Student: The target is a cupin from Acetobacteraceae: MKIAYLYGNLAKHEPFTIRVMMPAHSVIAPHTHNLDEMLTIISGSLDHYTGPKMNPSEGLHMEAGGFVHLPVNMAHALKAGDSGAVLQVSGVGPFVMVYVDPKDDPQHK

The starting nanobody is: QLQLVESGGGLVQAGGSMRLSCAASGTGRILVMGWHRQAPGKQRELVARIVAGYPYYDDSVKGRFTISRDNTKNTVYLQMNSLKVEDTAVYYCAARGMTVPGGPIPITDYWGQGTQVTVSS

How does it sit?

Tutor: It lies against target loops. Numbering each chain sequentially, CDR1 meets target Asn34 and Val98, CDR2 reaches from target Thr32 and Ala75 to Pro102, and CDR3 rests on target Pro94 and Val96. All structures and outcomes here are computed, not measured.

Student: The first step is Y56R. Binder Tyr56 lies against target Asp101 and Pro102. Where does the variant land relative to the start?

Tutor: Far below it in predicted binding. No reliable pose emerges, but losing a ring that suits proline's flat face is a plausible cause.

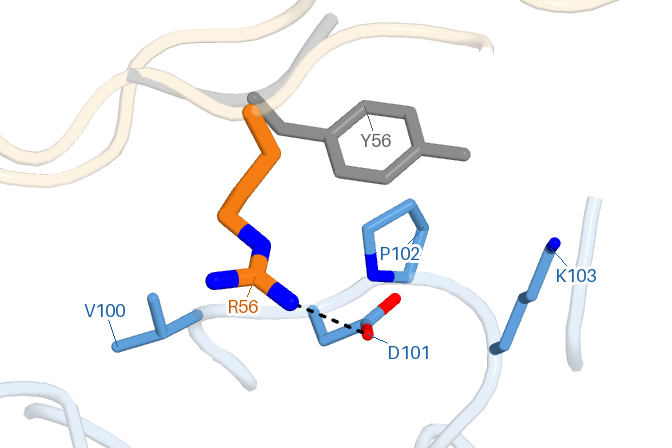
Y56R near target Asp101 and Pro102, with the old side chain gray, the new one orange and target residues blue. Throughout, dashed lines are the polar contacts of just the one model drawn; the text counts only contacts that most of the models share.

Student: Binder Leu31 contacts target Asn34 and Val98, and binder Pro104 grazes target Ala11. Describe the change in affinity from L31V with P104L.

Tutor: Predicted affinity falls sharply, and the pose is uncertain. Valine may be too short, though either edit could be responsible.

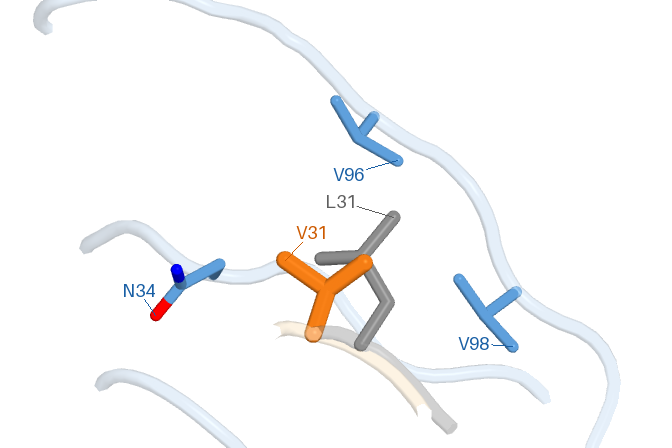
L31V near target Asn34, Val96 and Val98.

Student: Would it bind better or worse after Y56W and P104K, replacing that same tyrosine and proline?

Tutor: Better, the predictions say, so this becomes the incumbent. Binder Trp56 keeps the packing and adds a hydrogen bond to target Asp101, while binder Lys104 only grazes target Ala11. The indole's NH is the likelier help, but the edits came together.

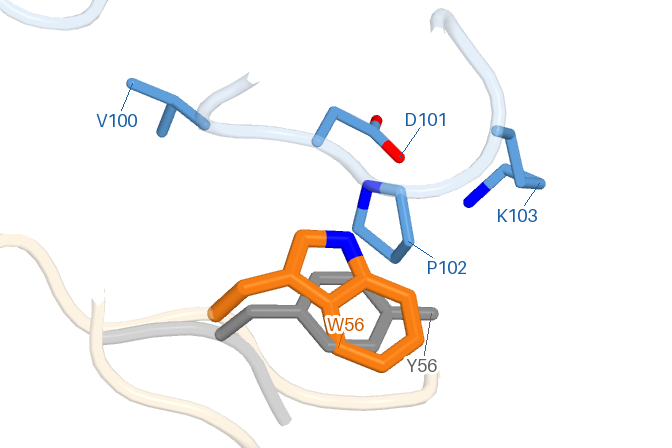
Y56W near target Asp101 and Pro102.

Student: True or false: W56D, removing that indole from target Asp101 and Pro102, loosens binding.

Tutor: True, predicted binding is far weaker. There is no dependable pose, but aspartate would offer little packing and might repel target Asp101.

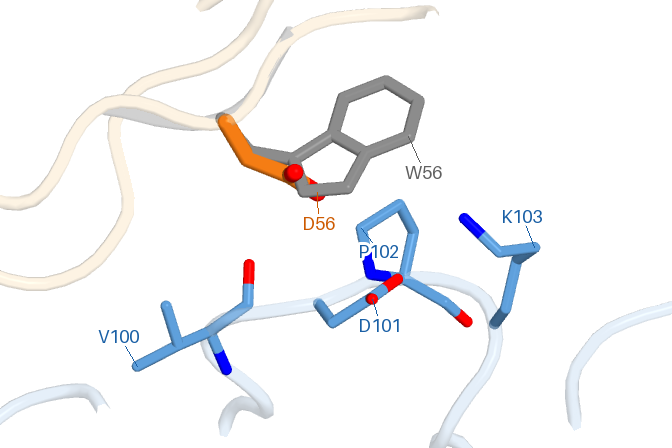
W56D laid onto the earlier design's pose, near target Asp101 and Pro102.

Student: In CDR1, Arg29 rests on target Asn34 and Val32 skims target Val98. Should R29E with V32Y go into affinity maturation?

Tutor: Yes; the pair boosts predicted binding and is kept. Binder Glu29 hardly reaches target Asn34, but binder Tyr32 settles against target Val98, and binder Leu31 gains target Val96. Better cover of these hydrophobic valines may explain it.

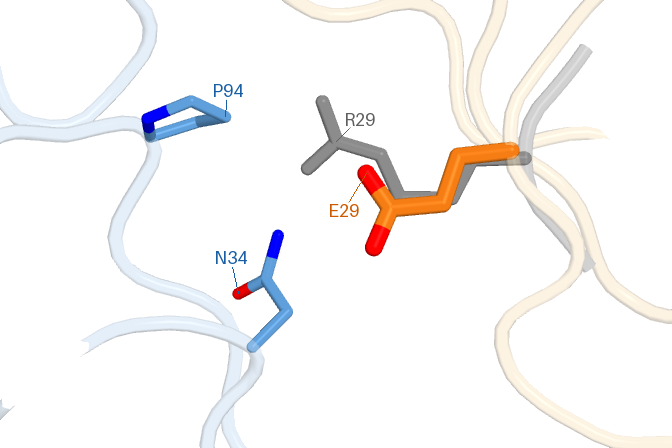
R29E near target Asn34 and Pro94.

Student: CDR2's Gly53 has no lasting contact, and CDR3's Ile107 leans on target Val96. Where does G53Q with I107K land?

Tutor: Above the incumbent in predicted binding, so both carry forward. Binder Gln53 finds no steady partner, and binder Lys107 just brushes target Val96 and Met97. The contacts don't explain the gain.

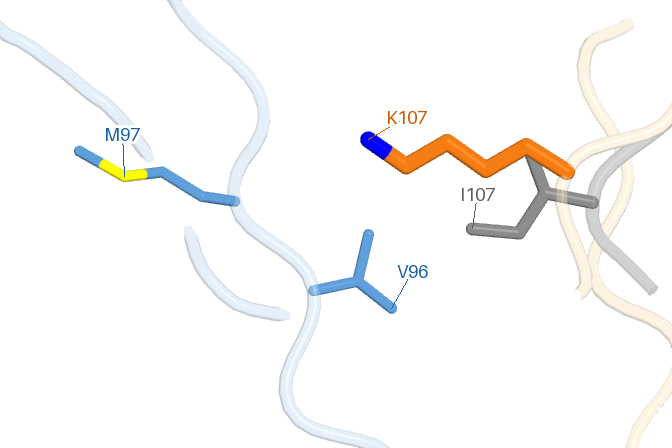
I107K near target Val96 and Met97.

Student: Binder Pro106 has no stable hold on the target. What does P106I do to affinity?

Tutor: Predicted affinity rises, and the edit stays. Binder Ile106 makes no lasting contact either, though binder Leu31 picks up packing against target Val98. The effect may be indirect, through CDR3's shape.

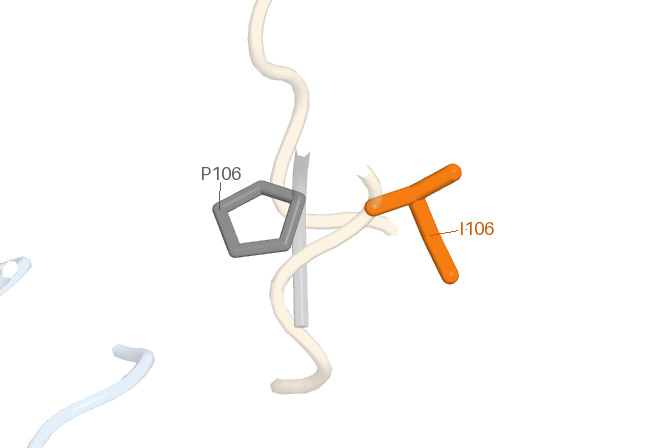
P106I, with no target residue close enough to draw.

Student: Binder Trp56 bonds to target Asp101, and binder Arg96 sits near the likewise positive target Lys109. Better or worse after W56F and R96L?

Tutor: Worse, as modelled. Binder Leu96 has no steady contact, binder Phe56 packs without the hydrogen bond, and framework Leu46 loses target Pro102. Those losses may outweigh any relief from repulsion.

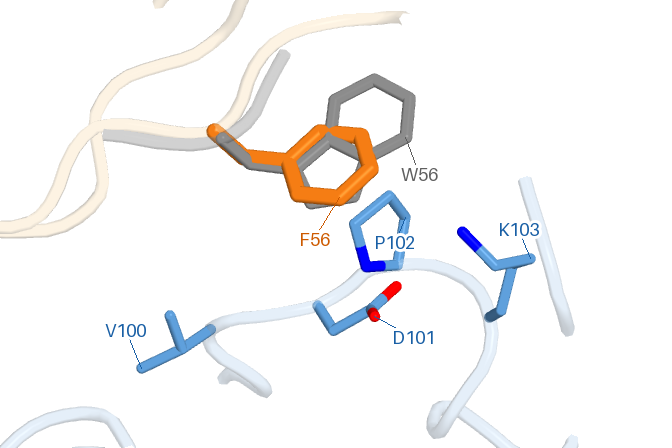
W56F near target Asp101 and Pro102.

Student: Binder Glu29 grazes target Asn34, and binder Ile105 spans target Ala11 and Val96. True or false: E29H with I105V binds less tightly.

Tutor: True, by prediction. Binder His29 still only grazes, binder Val105 loses target Val96, and binder Val100 loses target Pro94. Valine is perhaps too short to bridge as isoleucine does.

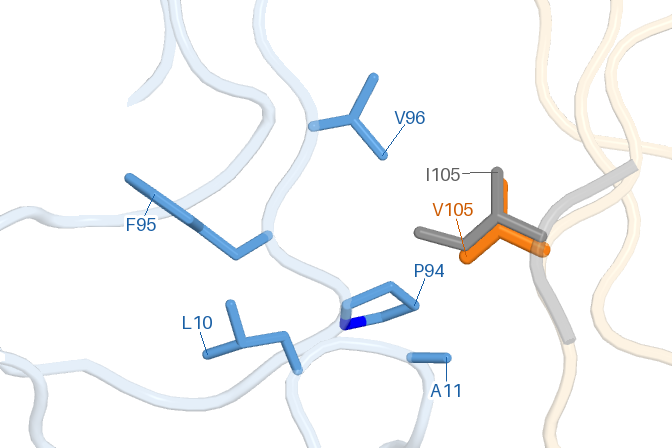
I105V near target Ala11, Pro94 and Val96.

Student: Binder Tyr32 covers target Val98, and binder Trp56 holds target Asp101 and Pro102. Should Y32V with W56F go forward?

Tutor: No; it badly undermines predicted binding. Binder Val32 scarcely reaches target Val98, and the hydrogen bond and framework contact vanish again, although binder Val100 gains target Ala11. The steeper fall than with the earlier W56F pair suggests binder Tyr32 matters, without isolating it.

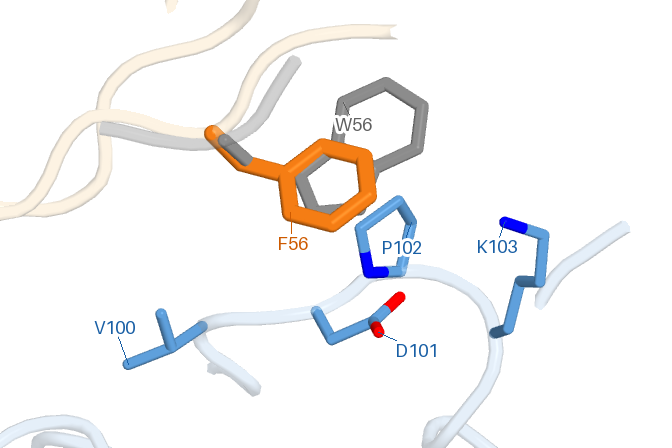
W56F beside target Val100 through Lys103.

Student: Binder Tyr54 nestles among target Thr32, Pro52, Ala75 and Val100, and bonds to that alanine's backbone. Where does Y54F land?

Tutor: Below the incumbent in predicted binding. Phenylalanine keeps the packing but loses the hydrogen bond. Since only the hydroxyl is removed, that bond probably contributes.

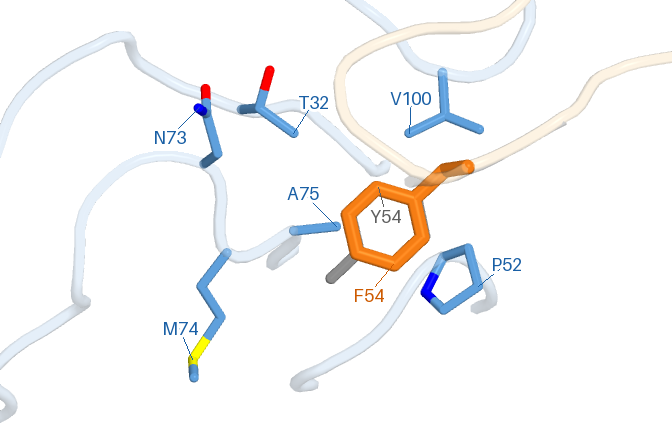
Y54F among target Thr32, Pro52, Ala75 and Val100.

Student: Binder Trp56 bonds to target Asp101, and binder Asp109 forms a salt bridge with target Lys109. Describe the effect of W56R with D109Y.

Tutor: Predicted affinity falls steeply. Binder Arg56 turns to target Val100 and bonds to the backbone of target Pro52, binder Tyr109 has no steady partner, and framework Leu46 loses target Pro102. The new contacts apparently cannot replace the ring and the salt bridge.

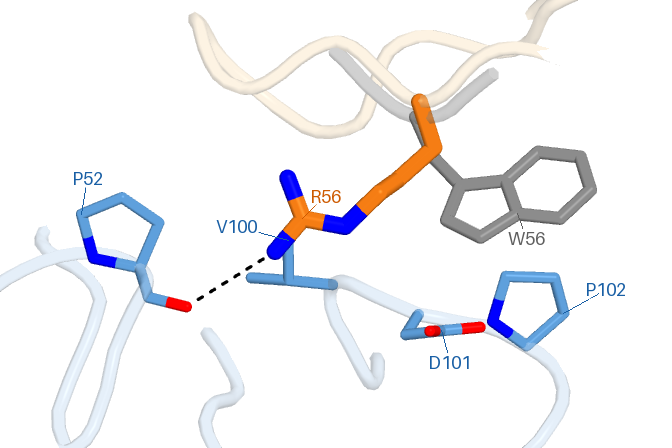
W56R near target Pro52, Val100, Asp101 and Pro102.

Student: Binder Val51 fits against target Thr32 and Val98, and binder Lys104 skims target Ala11. Better or worse after V51I and K104M?

Tutor: Much worse, in the predictions. Binder Met104 still only skims. Binder Ile51 adds contact with target Val100, and binder Arg49 bonds to that residue's backbone, but binder Leu31 loses target Val98. Extra bulk may disturb the fit, though the contacts hardly explain so large a drop.

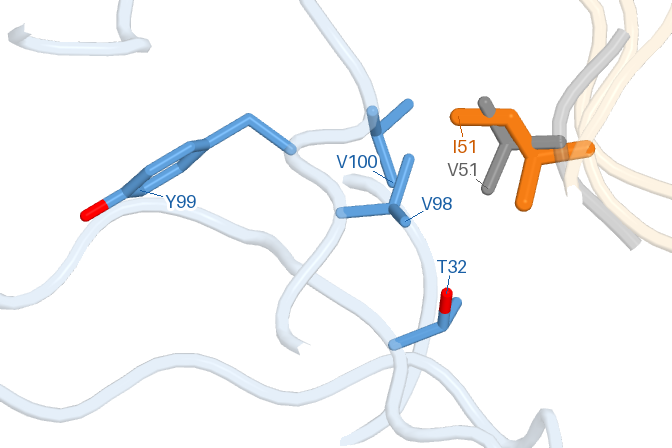
V51I near target Thr32, Val98 and Val100.

Student: V51S with W56V replaces that same valine and the indole on target Asp101 and Pro102. True or false: binding weakens.

Tutor: True, and the predicted loss is large. Binder Ser51 only brushes the target, and binder Val56 retains just target Pro102, which framework Leu46 loses. Both replacements probably fill too little space.

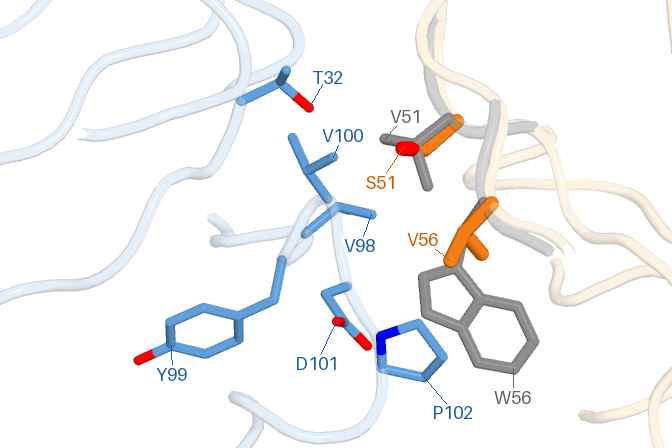
W56V and V51S near target Thr32 and Val98 through Pro102.

Student: Binder Arg49 bonds to target Tyr99's backbone and touches target Pro102, while binder Val100 rests on target Pro94. Should R49K with V100L go forward?

Tutor: Optional; predicted binding seems unaffected, so the incumbent stays. Binder Lys49 keeps both contacts and adds target Val100, and binder Leu100 adds target Ala11 and His13. Similar chemistry seems tolerated, but more contacts need not mean a gain.

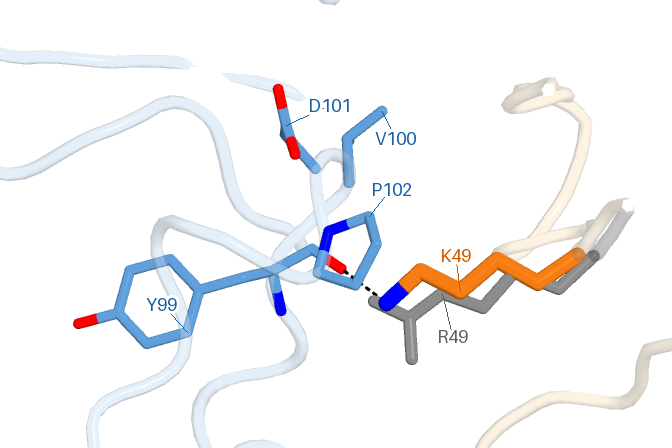
R49K near target Tyr99, Val100 and Pro102.

Student: Binder Leu31 touches target Val98, and binder Arg96 lies near target Lys109. Where does L31G with R96A land?

Tutor: Far below the incumbent in predicted binding. Binder Gly31 hardly reaches the target, binder Ala96 has no steady contact, and the pose shifts. CDR3 gains target Leu10, Phe95 and a backbone bond to target Met97, while its Val100 and Ile105 lose their former packing. The leucine may help hold the binder in place.

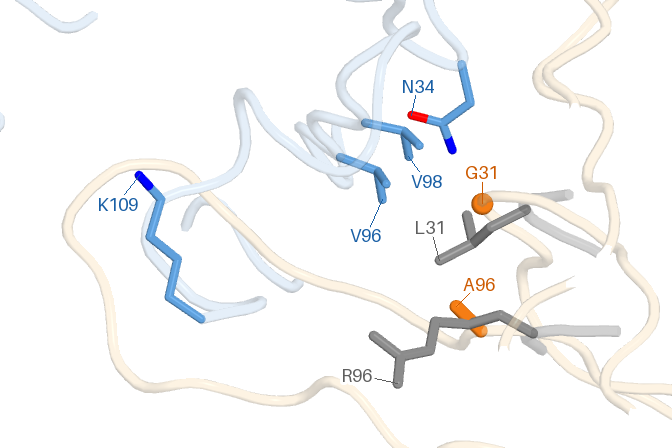
L31G and R96A near target Asn34, Val96, Val98 and Lys109.

Student: Binder Val100 meets target Pro94, and binder Gly103 skims target Asn9, Ala11 and Lys12. How does affinity change with V100Y and G103W?

Tutor: Predicted affinity falls a long way. Binder Tyr100 lies against target His13 and Pro94, and binder Trp103 against target Lys12. These contacts don't explain the loss; perhaps the loop needs glycine's flexibility or cannot accommodate large rings.

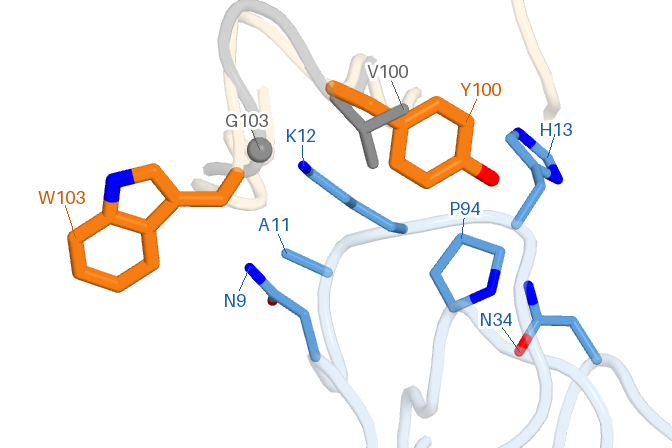
V100Y and G103W near target Lys12, His13 and Pro94.

Student: Which design is best overall?

Tutor: The one carrying R29E, V32Y, G53Q, Y56W, P104K, P106I and I107K. It is predicted to bind far better than the start, with a confidently modelled interface: QLQLVESGGGLVQAGGSMRLSCAASGTGEILYMGWHRQAPGKQRELVARIVAQYPWYDDSVKGRFTISRDNTKNTVYLQMNSLKVEDTAVYYCAARGMTVPGGKIIKTDYWGQGTQVTVSS

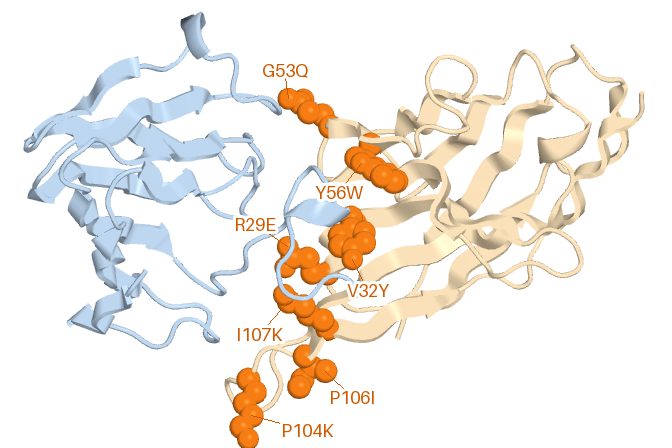
The final complex, target pale blue and binder pale orange, with side chains that differ from the start as orange spheres.

Student: What does this target want from a binder?

Tutor: The predictions favor CDR2 rings that both pack and hydrogen-bond: Trp56 at target Asp101 and Pro102, and binder Tyr54 at target Ala75. Binder position 49 seems to take arginine or lysine to reach target Tyr99's backbone.

They also favor hydrophobic cover of target Pro94, Val96 and Val98, supplied by binder Leu31, Tyr32, Val51, Met98, Val100 and Ile105, and an acidic binder Asp109 opposite target Lys109, though no step isolates these residues. They disfavor charged or small residues at binder position 56 and removing the hydroxyl at 54. On the weaker evidence of paired edits, they also disfavor shrinking binder positions 31, 32 or 105, resizing 51, and placing large rings at both 100 and 103.